# Mutations in an antibody Fv designed against a PemK/MazF family toxin

The target was a type II toxin-antitoxin system PemK/MazF family toxin from Micrococcales.

Target sequence: MRAVPNNVAENGDVYRVHRDATLDGDDTKTSRPVVCVSMSPHDPVAWKGLPRITTTSMPGDLPSPATPDMPFTRDGHWTLRFLRAVRKDLTGDPALCSFLGTLSEPAKTEALKYYRGRNGTAAG

Starting Fv, numbered sequentially along each chain: VH: EVQLVQSGAEVKKPGESLRISCKGSGYNFTGSFISWVRQMPGKGLEWMGRILPRSSIINYSPSFQGHVTLSADKSISTAYLQWSSLKASDTAIYYCARYEVKSYTVKVSWGQGTLVTVSS VL: DIQMTQSPSSLSASVGDRVTITCRASQSISRLLNWYQQKPGKAPKLLIYAASYLQSGVPSRFSGRLSGTDFTLTISSLQPEDFATYYCQQTNSVTYTFGQGTKVEIK

Structure prediction before any mutation:
Amino acid sequence: MRAVPNNVAENGDVYRVHRDATLDGDDTKTSRPVVCVSMSPHDPVAWKGLPRITTTSMPGDLPSPATPDMPFTRDGHWTLRFLRAVRKDLTGDPALCSFLGTLSEPAKTEALKYYRGRNGTAAG
Amino acid sequence: EVQLVQSGAEVKKPGESLRISCKGSGYNFTGSFISWVRQMPGKGLEWMGRILPRSSIINYSPSFQGHVTLSADKSISTAYLQWSSLKASDTAIYYCARYEVKSYTVKVSWGQGTLVTVSS
Amino acid sequence: DIQMTQSPSSLSASVGDRVTITCRASQSISRLLNWYQQKPGKAPKLLIYAASYLQSGVPSRFSGRLSGTDFTLTISSLQPEDFATYYCQQTNSVTYTFGQGTKVEIK
């Protein structure tokens, strides 16, 4: 089992993220699950993540069914439509971010490909 | 332009209460953390705590937990640092600071500092 | 709580010297470390954020590096305006701990 290092998200990690932990802070929900898809040194202050939406899916969303390995009680989907920039310096504040787990395969690889490969894999 | 303007210097006796202020302008006050930093005469910087006014989320340094209170008044864009009973060891300069994170950058804005002198 | 051990506490140097200041974190803080400069009677000034990124307007003689939990601030050629006290600060945890400071004085 992966130990959660203090405030260090890795690709595939899922956090419940308060809207005030994002650069925008403008989500209509106070918090929602966000999967880390770009923990990269190119952005020294934030990591990028896909928010999980449980409303009606839209074209281009990635299914996220409820599974026993995540604390999700309903099926949902990950979406690029509302990509989040989550502050690295707030990820370790339990009032703002709480670690929910790491996506298992194949879901982890699918989320990363969805983020990075939309232009390169959409034809496949 | 982001500005943080702190209340003026204070001369107090031990046992007295005090609240000092930090008024922010030029940014979204409620969505920004405000930190308080103590600097005792001739000493280094000590992070005391921070407050997020919109959510009233507060984090204290363990050294200051129970000794000071942070608060904010969103309607006048002002953060407060408060003591219920001052000690001579509270003599210091107190800074407020806004830690702004934008895409790819960090900026820190500082107040001018408030000198608090506590003596018999 | 994350402890930041800064060294040295003070140093004496001449204009033109290369100066290196070190902070060690008690646990991993990723790259979430800032460096500040403070001159007497003034508020601190951010020099470097995220361990190695220079703040706008900071001269290129300042640089930051990290290796694991060791972080360094280097001034490649000390100038008269660089005599000041320098602080590191971690921003990885809910408490934004400063190091004790390093006073850089004229030799």

All structures and changes in binding were computational predictions, and none was confirmed by measurement.

## 1. H:Val106Tyr

H:Val106Tyr sharply lowered predicted affinity. (H: and L: mark the binder's heavy and light chains; unprefixed residues belong to the target.) The valine, in CDR-H3, had only grazed Val45, and the tyrosine variant could not be placed reliably on the target. A rigid aromatic ring may have been too bulky here.

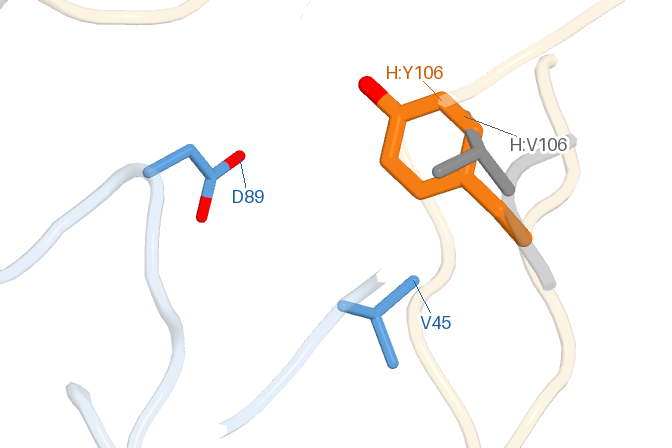
H:Val106Tyr near Val45 and Asp89, with the old side chain gray, the new one orange and target residues blue. Throughout, dashed lines are the polar contacts of just the one model drawn; the text counts only contacts that most of the models share.

## 2. L:Tyr49His and L:Ala50Val

Together, L:Tyr49His and L:Ala50Val came out far behind the parent sequence in the predictions. The framework tyrosine had rested against Val45, and the CDR-L2 alanine against Pro44. The variant's binding geometry was uncertain. Either the more polar histidine or the larger valine could have disturbed this nonpolar patch.

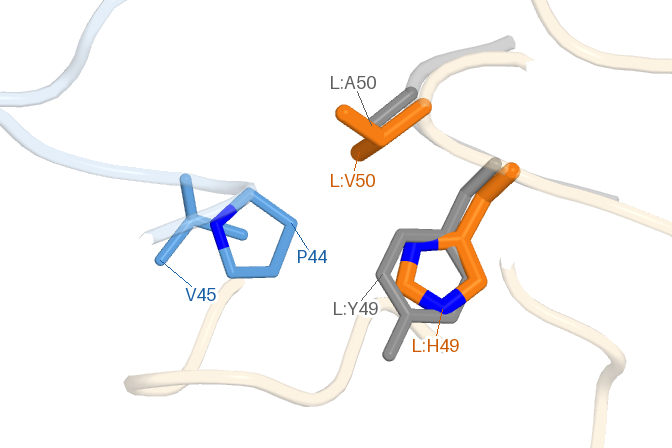
L:Tyr49His and L:Ala50Val beside Pro44 and Val45.

## 3. L:Asn92Tyr

The L:Asn92Tyr variant was predicted to bind less strongly. The CDR-L3 asparagine had hydrogen-bonded to the backbone of Asn6, lain against Asn7 and formed a backbone hydrogen bond with it. No dependable complex emerged with tyrosine, which perhaps crowded this target loop.

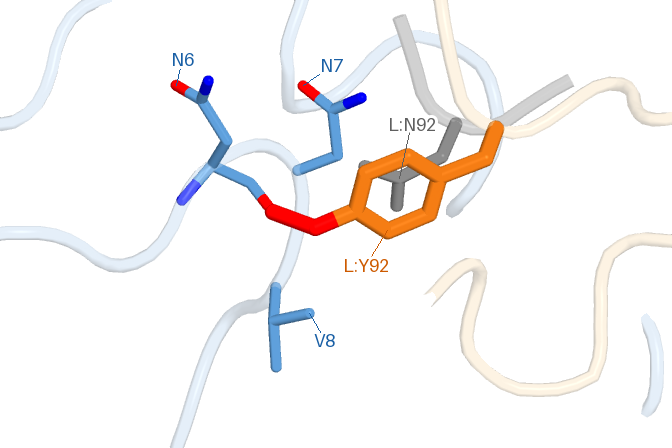
L:Asn92Tyr beside Asn6, Asn7 and Val8.

## 4. H:Leu52Phe

With H:Leu52Phe, predicted recognition of the target deteriorated. The CDR-H2 leucine had packed against Asp20, whereas the phenylalanine's contacts could not be established. Both are hydrophobic, so size or shape was the likelier difficulty.

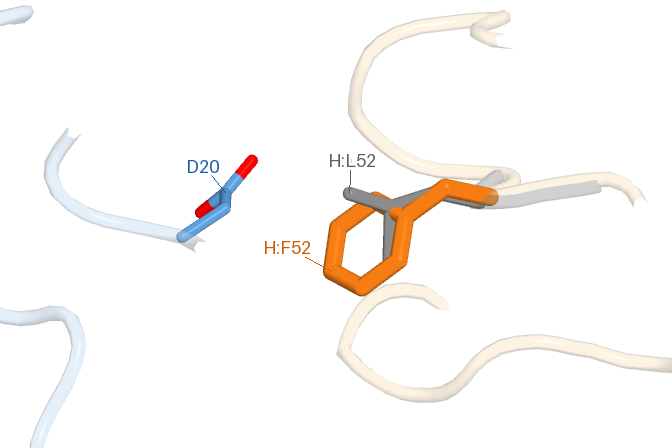
H:Leu52Phe beside Asp20.

## 5. H:Leu52Lys

H:Leu52Lys caused a large drop in predicted affinity. Although lysine could in principle pair with Asp20, no trustworthy arrangement was found. That carboxylate already had a partner in H:Arg54, and a second positive charge may have been a poor exchange for leucine's compact nonpolar surface.

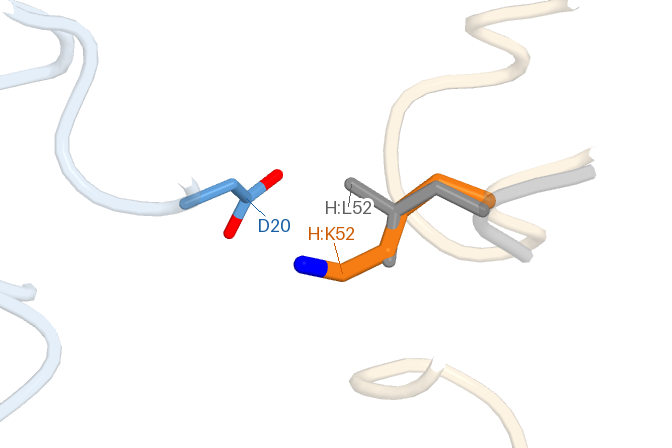
H:Leu52Lys beside Asp20.

## 6. H:Val101Asp

H:Val101Asp finished well behind the parent sequence in computed binding. This CDR-H3 valine had nestled against Leu23, Val45 and Arg87; the variant's position remained unresolved. Despite the nearby arginine, stripping water from a carboxylate between two hydrophobic residues was probably costly.

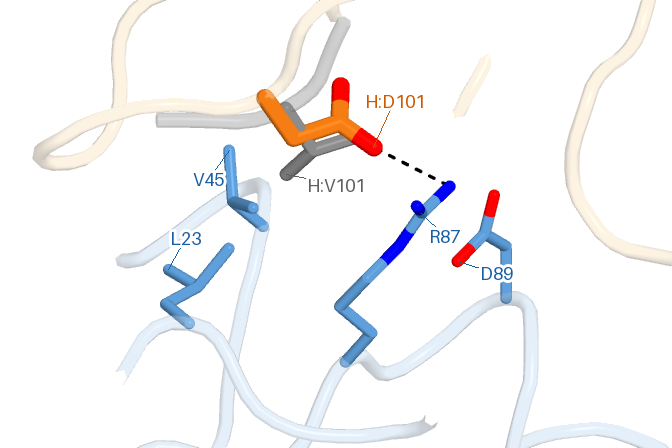
H:Val101Asp among Leu23, Val45, Arg87 and Asp89.

## 7. H:Arg54Met and H:Ser103Thr

The variant carrying H:Arg54Met and H:Ser103Thr was expected to bind much less strongly. The CDR-H2 arginine had formed a salt bridge with Asp20, while the CDR-H3 serine had merely brushed Leu23. No reliable model resulted. Losing the charge pair was a plausible cause, although the two mutations were not separated.

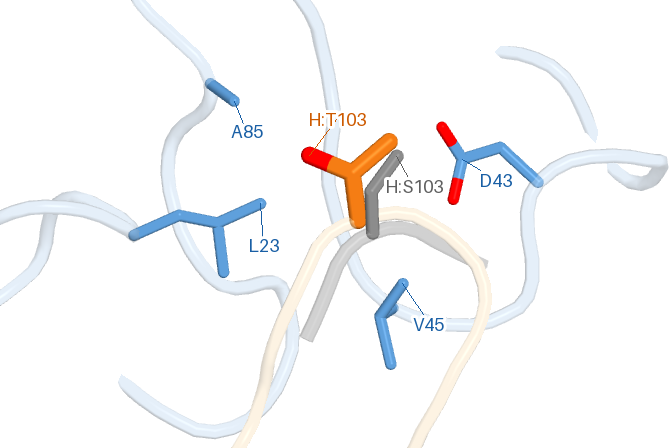
H:Ser103Thr near Leu23, Asp43, Val45 and Ala85.

## 8. H:Ile57Val and H:Val101Pro

When H:Ile57Val and H:Val101Pro were made, modelled recognition deteriorated severely. The CDR-H2 isoleucine had packed against Leu96, and the valine against Leu23, Val45 and Arg87. The new contacts were indeterminate. Shortening the isoleucine may have loosened its fit, or proline, which restricts the backbone and lacks an amide hydrogen, may have distorted CDR-H3.

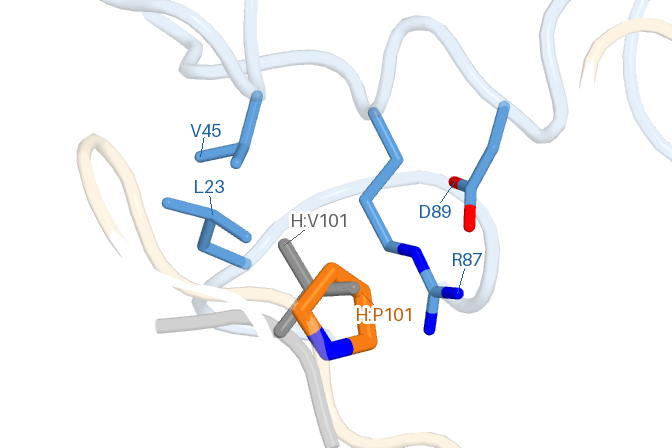
H:Val101Pro, laid onto the parent's pose, with Leu23, Val45, Arg87 and Asp89.

## 9. L:Leu32Tyr

L:Leu32Tyr greatly reduced predicted affinity. The CDR-L1 leucine had lain against Lys88, whose long hydrocarbon stem can suit an aliphatic neighbour. The tyrosine variant did not dock convincingly, possibly because the ring needed more room.

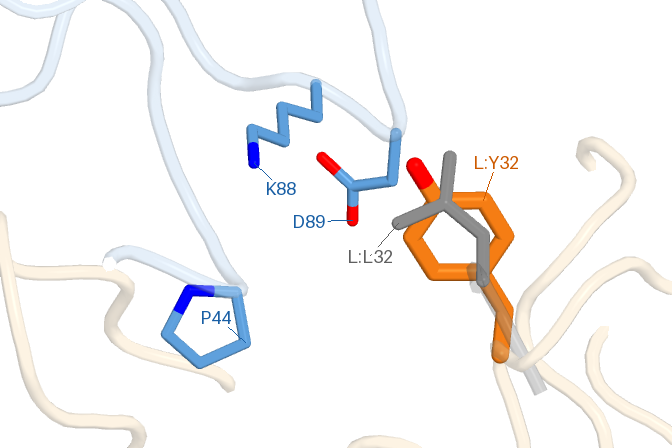
L:Leu32Tyr near Pro44, Lys88 and Asp89.

## 10. H:Arg54Ser and L:Leu32Val

H:Arg54Ser with L:Leu32Val was predicted to fall far behind the parent sequence, and its placement was again uncertain. Serine could not reproduce the salt bridge to Asp20, and valine may have been too short to reach Lys88. Either change could have been responsible.

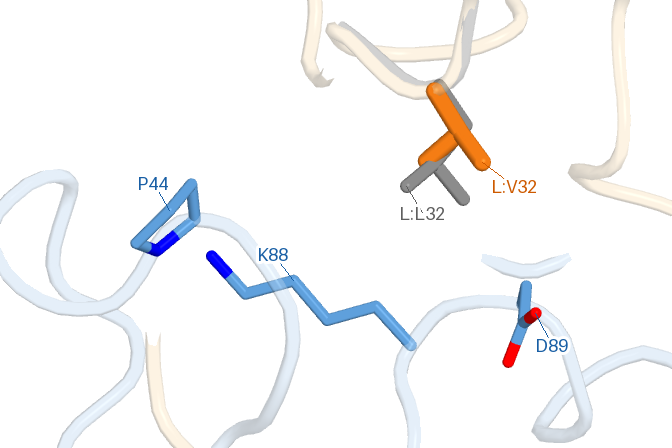
L:Leu32Val, laid onto the parent's pose, with Pro44, Lys88 and Asp89.

## 11. L:Asn92Asp

The L:Asn92Asp variant bound far less strongly in the predictions and yielded no credible complex. Aspartate kept the shape of the asparagine beside Asn6 and Asn7 but introduced a negative charge, which may have been unwelcome near backbone carbonyls.

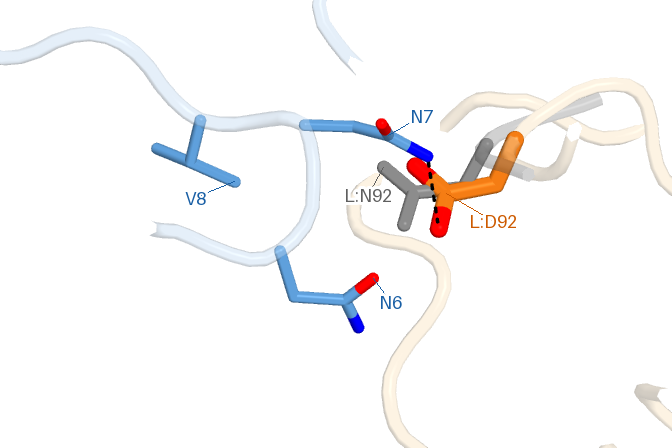
L:Asn92Asp beside Asn6, Asn7 and Val8.

## 12. H:Ser55Lys

After H:Ser55Lys, computed recognition worsened greatly. The small CDR-H2 serine had hydrogen-bonded to Asp20, and the lysine's contacts could not be assigned. As at H:52, adding a long cationic side chain near this aspartate brought no benefit, perhaps through crowding or repulsion from H:Arg54.

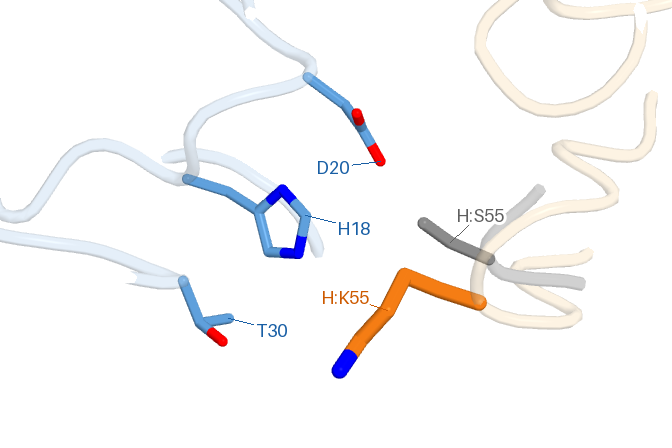
H:Ser55Lys near His18, Asp20 and Thr30.

## 13. H:Phe33Leu and L:Asn92Ala

H:Phe33Leu and L:Asn92Ala together raised predicted affinity. In CDR-H1, the phenylalanine had packed against Leu90, whereas leucine only skimmed Leu90 and Arg87. Alanine gave up the hydrogen bonds to Asn6 and Asn7, making slight contact with Asn7 and Gly92. Elsewhere, H:Leu52 moved from Asp20 to Leu96, and L:Tyr49 lost its packing on Val45.

The thinner contacts did not explain the gain, though smaller side chains may have let the Fv settle differently. Neither mutation could be credited alone, and both entered the parent sequence, which had been unchanged until then.

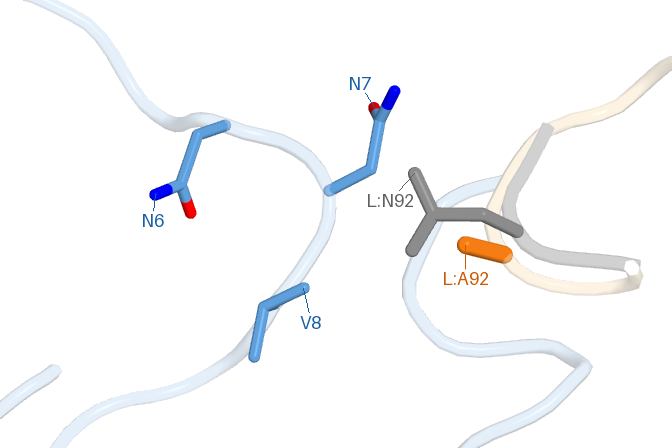
L:Asn92Ala beside Asn6, Asn7 and Val8.

## 14. H:Tyr99Asp and L:Val94Ala

H:Tyr99Asp with L:Val94Ala came out ahead of the new parent sequence in predicted binding. The CDR-H3 tyrosine had made no consistent target contact, but aspartate formed a salt bridge with Arg87, while also approaching the like-charged Asp89. In CDR-L3, alanine preserved the valine's packing against Asp93. The new charge pair may have outweighed the repulsion, but its effect was not isolated. Both mutations were retained.

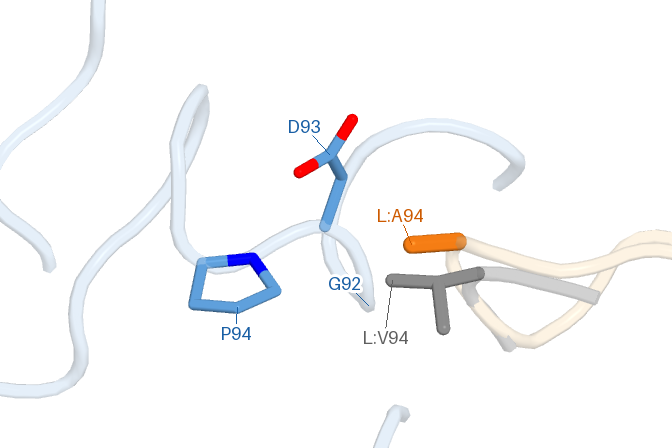
L:Val94Ala beside Gly92, Asp93 and Pro94.

## 15. H:Val106Leu

The H:Val106Leu variant was predicted to bind more strongly than its parent and was kept. Where valine had grazed only Val45, leucine lightly touched Val45, Arg87 and Asp89. A modest, flexible extension may have filled space that tyrosine could not fit, although tyrosine had been tried in a different parent sequence.

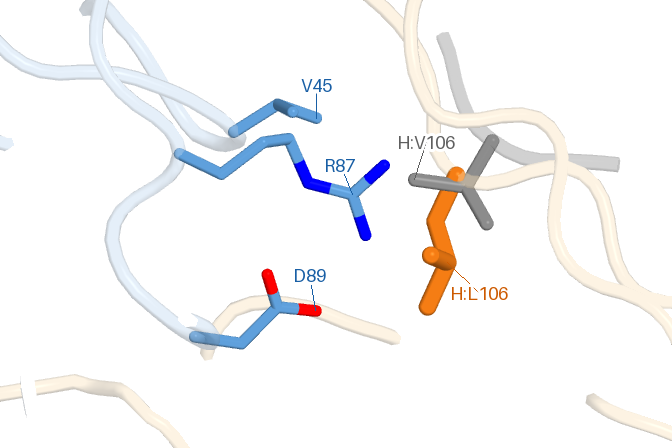
H:Val106Leu near Val45, Arg87 and Asp89.

## The final design and what the target favors

The best design combined H:Phe33Leu, H:Tyr99Asp, H:Val106Leu, L:Asn92Ala and L:Val94Ala. It was predicted to bind far better than the starting Fv, with a confidently modelled interface.

Final sequence: VH: EVQLVQSGAEVKKPGESLRISCKGSGYNFTGSLISWVRQMPGKGLEWMGRILPRSSIINYSPSFQGHVTLSADKSISTAYLQWSSLKASDTAIYYCARDEVKSYTLKVSWGQGTLVTVSS VL: DIQMTQSPSSLSASVGDRVTITCRASQSISRLLNWYQQKPGKAPKLLIYAASYLQSGVPSRFSGRLSGTDFTLTISSLQPEDFATYYCQQTASATYTFGQGTKVEIK

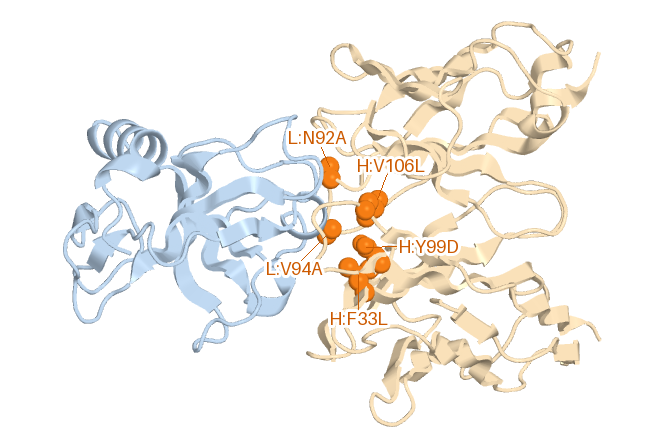
The final complex, with the target pale blue, the binder pale orange and side chains that differ from the start as orange spheres.

The predictions favored three complementary charge pairs: H:Arg50 with Asp93, H:Arg54 with Asp20, and H:Asp99 with Arg87. H:Asn59 added a hydrogen bond to Asp93. Other hydrogen bonds involved backbone atoms, linking the main chain of H:Glu100 and H:Val101 to Arg87, and L:Tyr53, L:Ala94 and L:Tyr96 to the target's main chain at Pro41, Gly92 and Asp89, respectively.

Around these bonds, the models favored medium-sized aliphatic side chains: H:Leu33 on Leu90, H:Leu52 and H:Ile57 on Leu96, L:Leu32 on Lys88, valine at H:101 and leucine at H:106. L:Tyr49, L:Ala50 and L:Tyr53 covered Pro44, while H:Lys102 and H:Tyr104 covered Leu23. Small alanines were compatible with L:92 and L:94, though each was tested only alongside another mutation.

The predictions disfavored aromatic rings at H:52, H:106, L:32 and L:92, lysine at H:52 or H:55, and aspartate at H:101 or L:92. Both variants lacking H:Arg54 also fared poorly, each with a second mutation. A nearby opposite charge was therefore not enough to justify a charged side chain: the one retained replaced a residue with no steady target contact, leaving the side chains that already packed in place.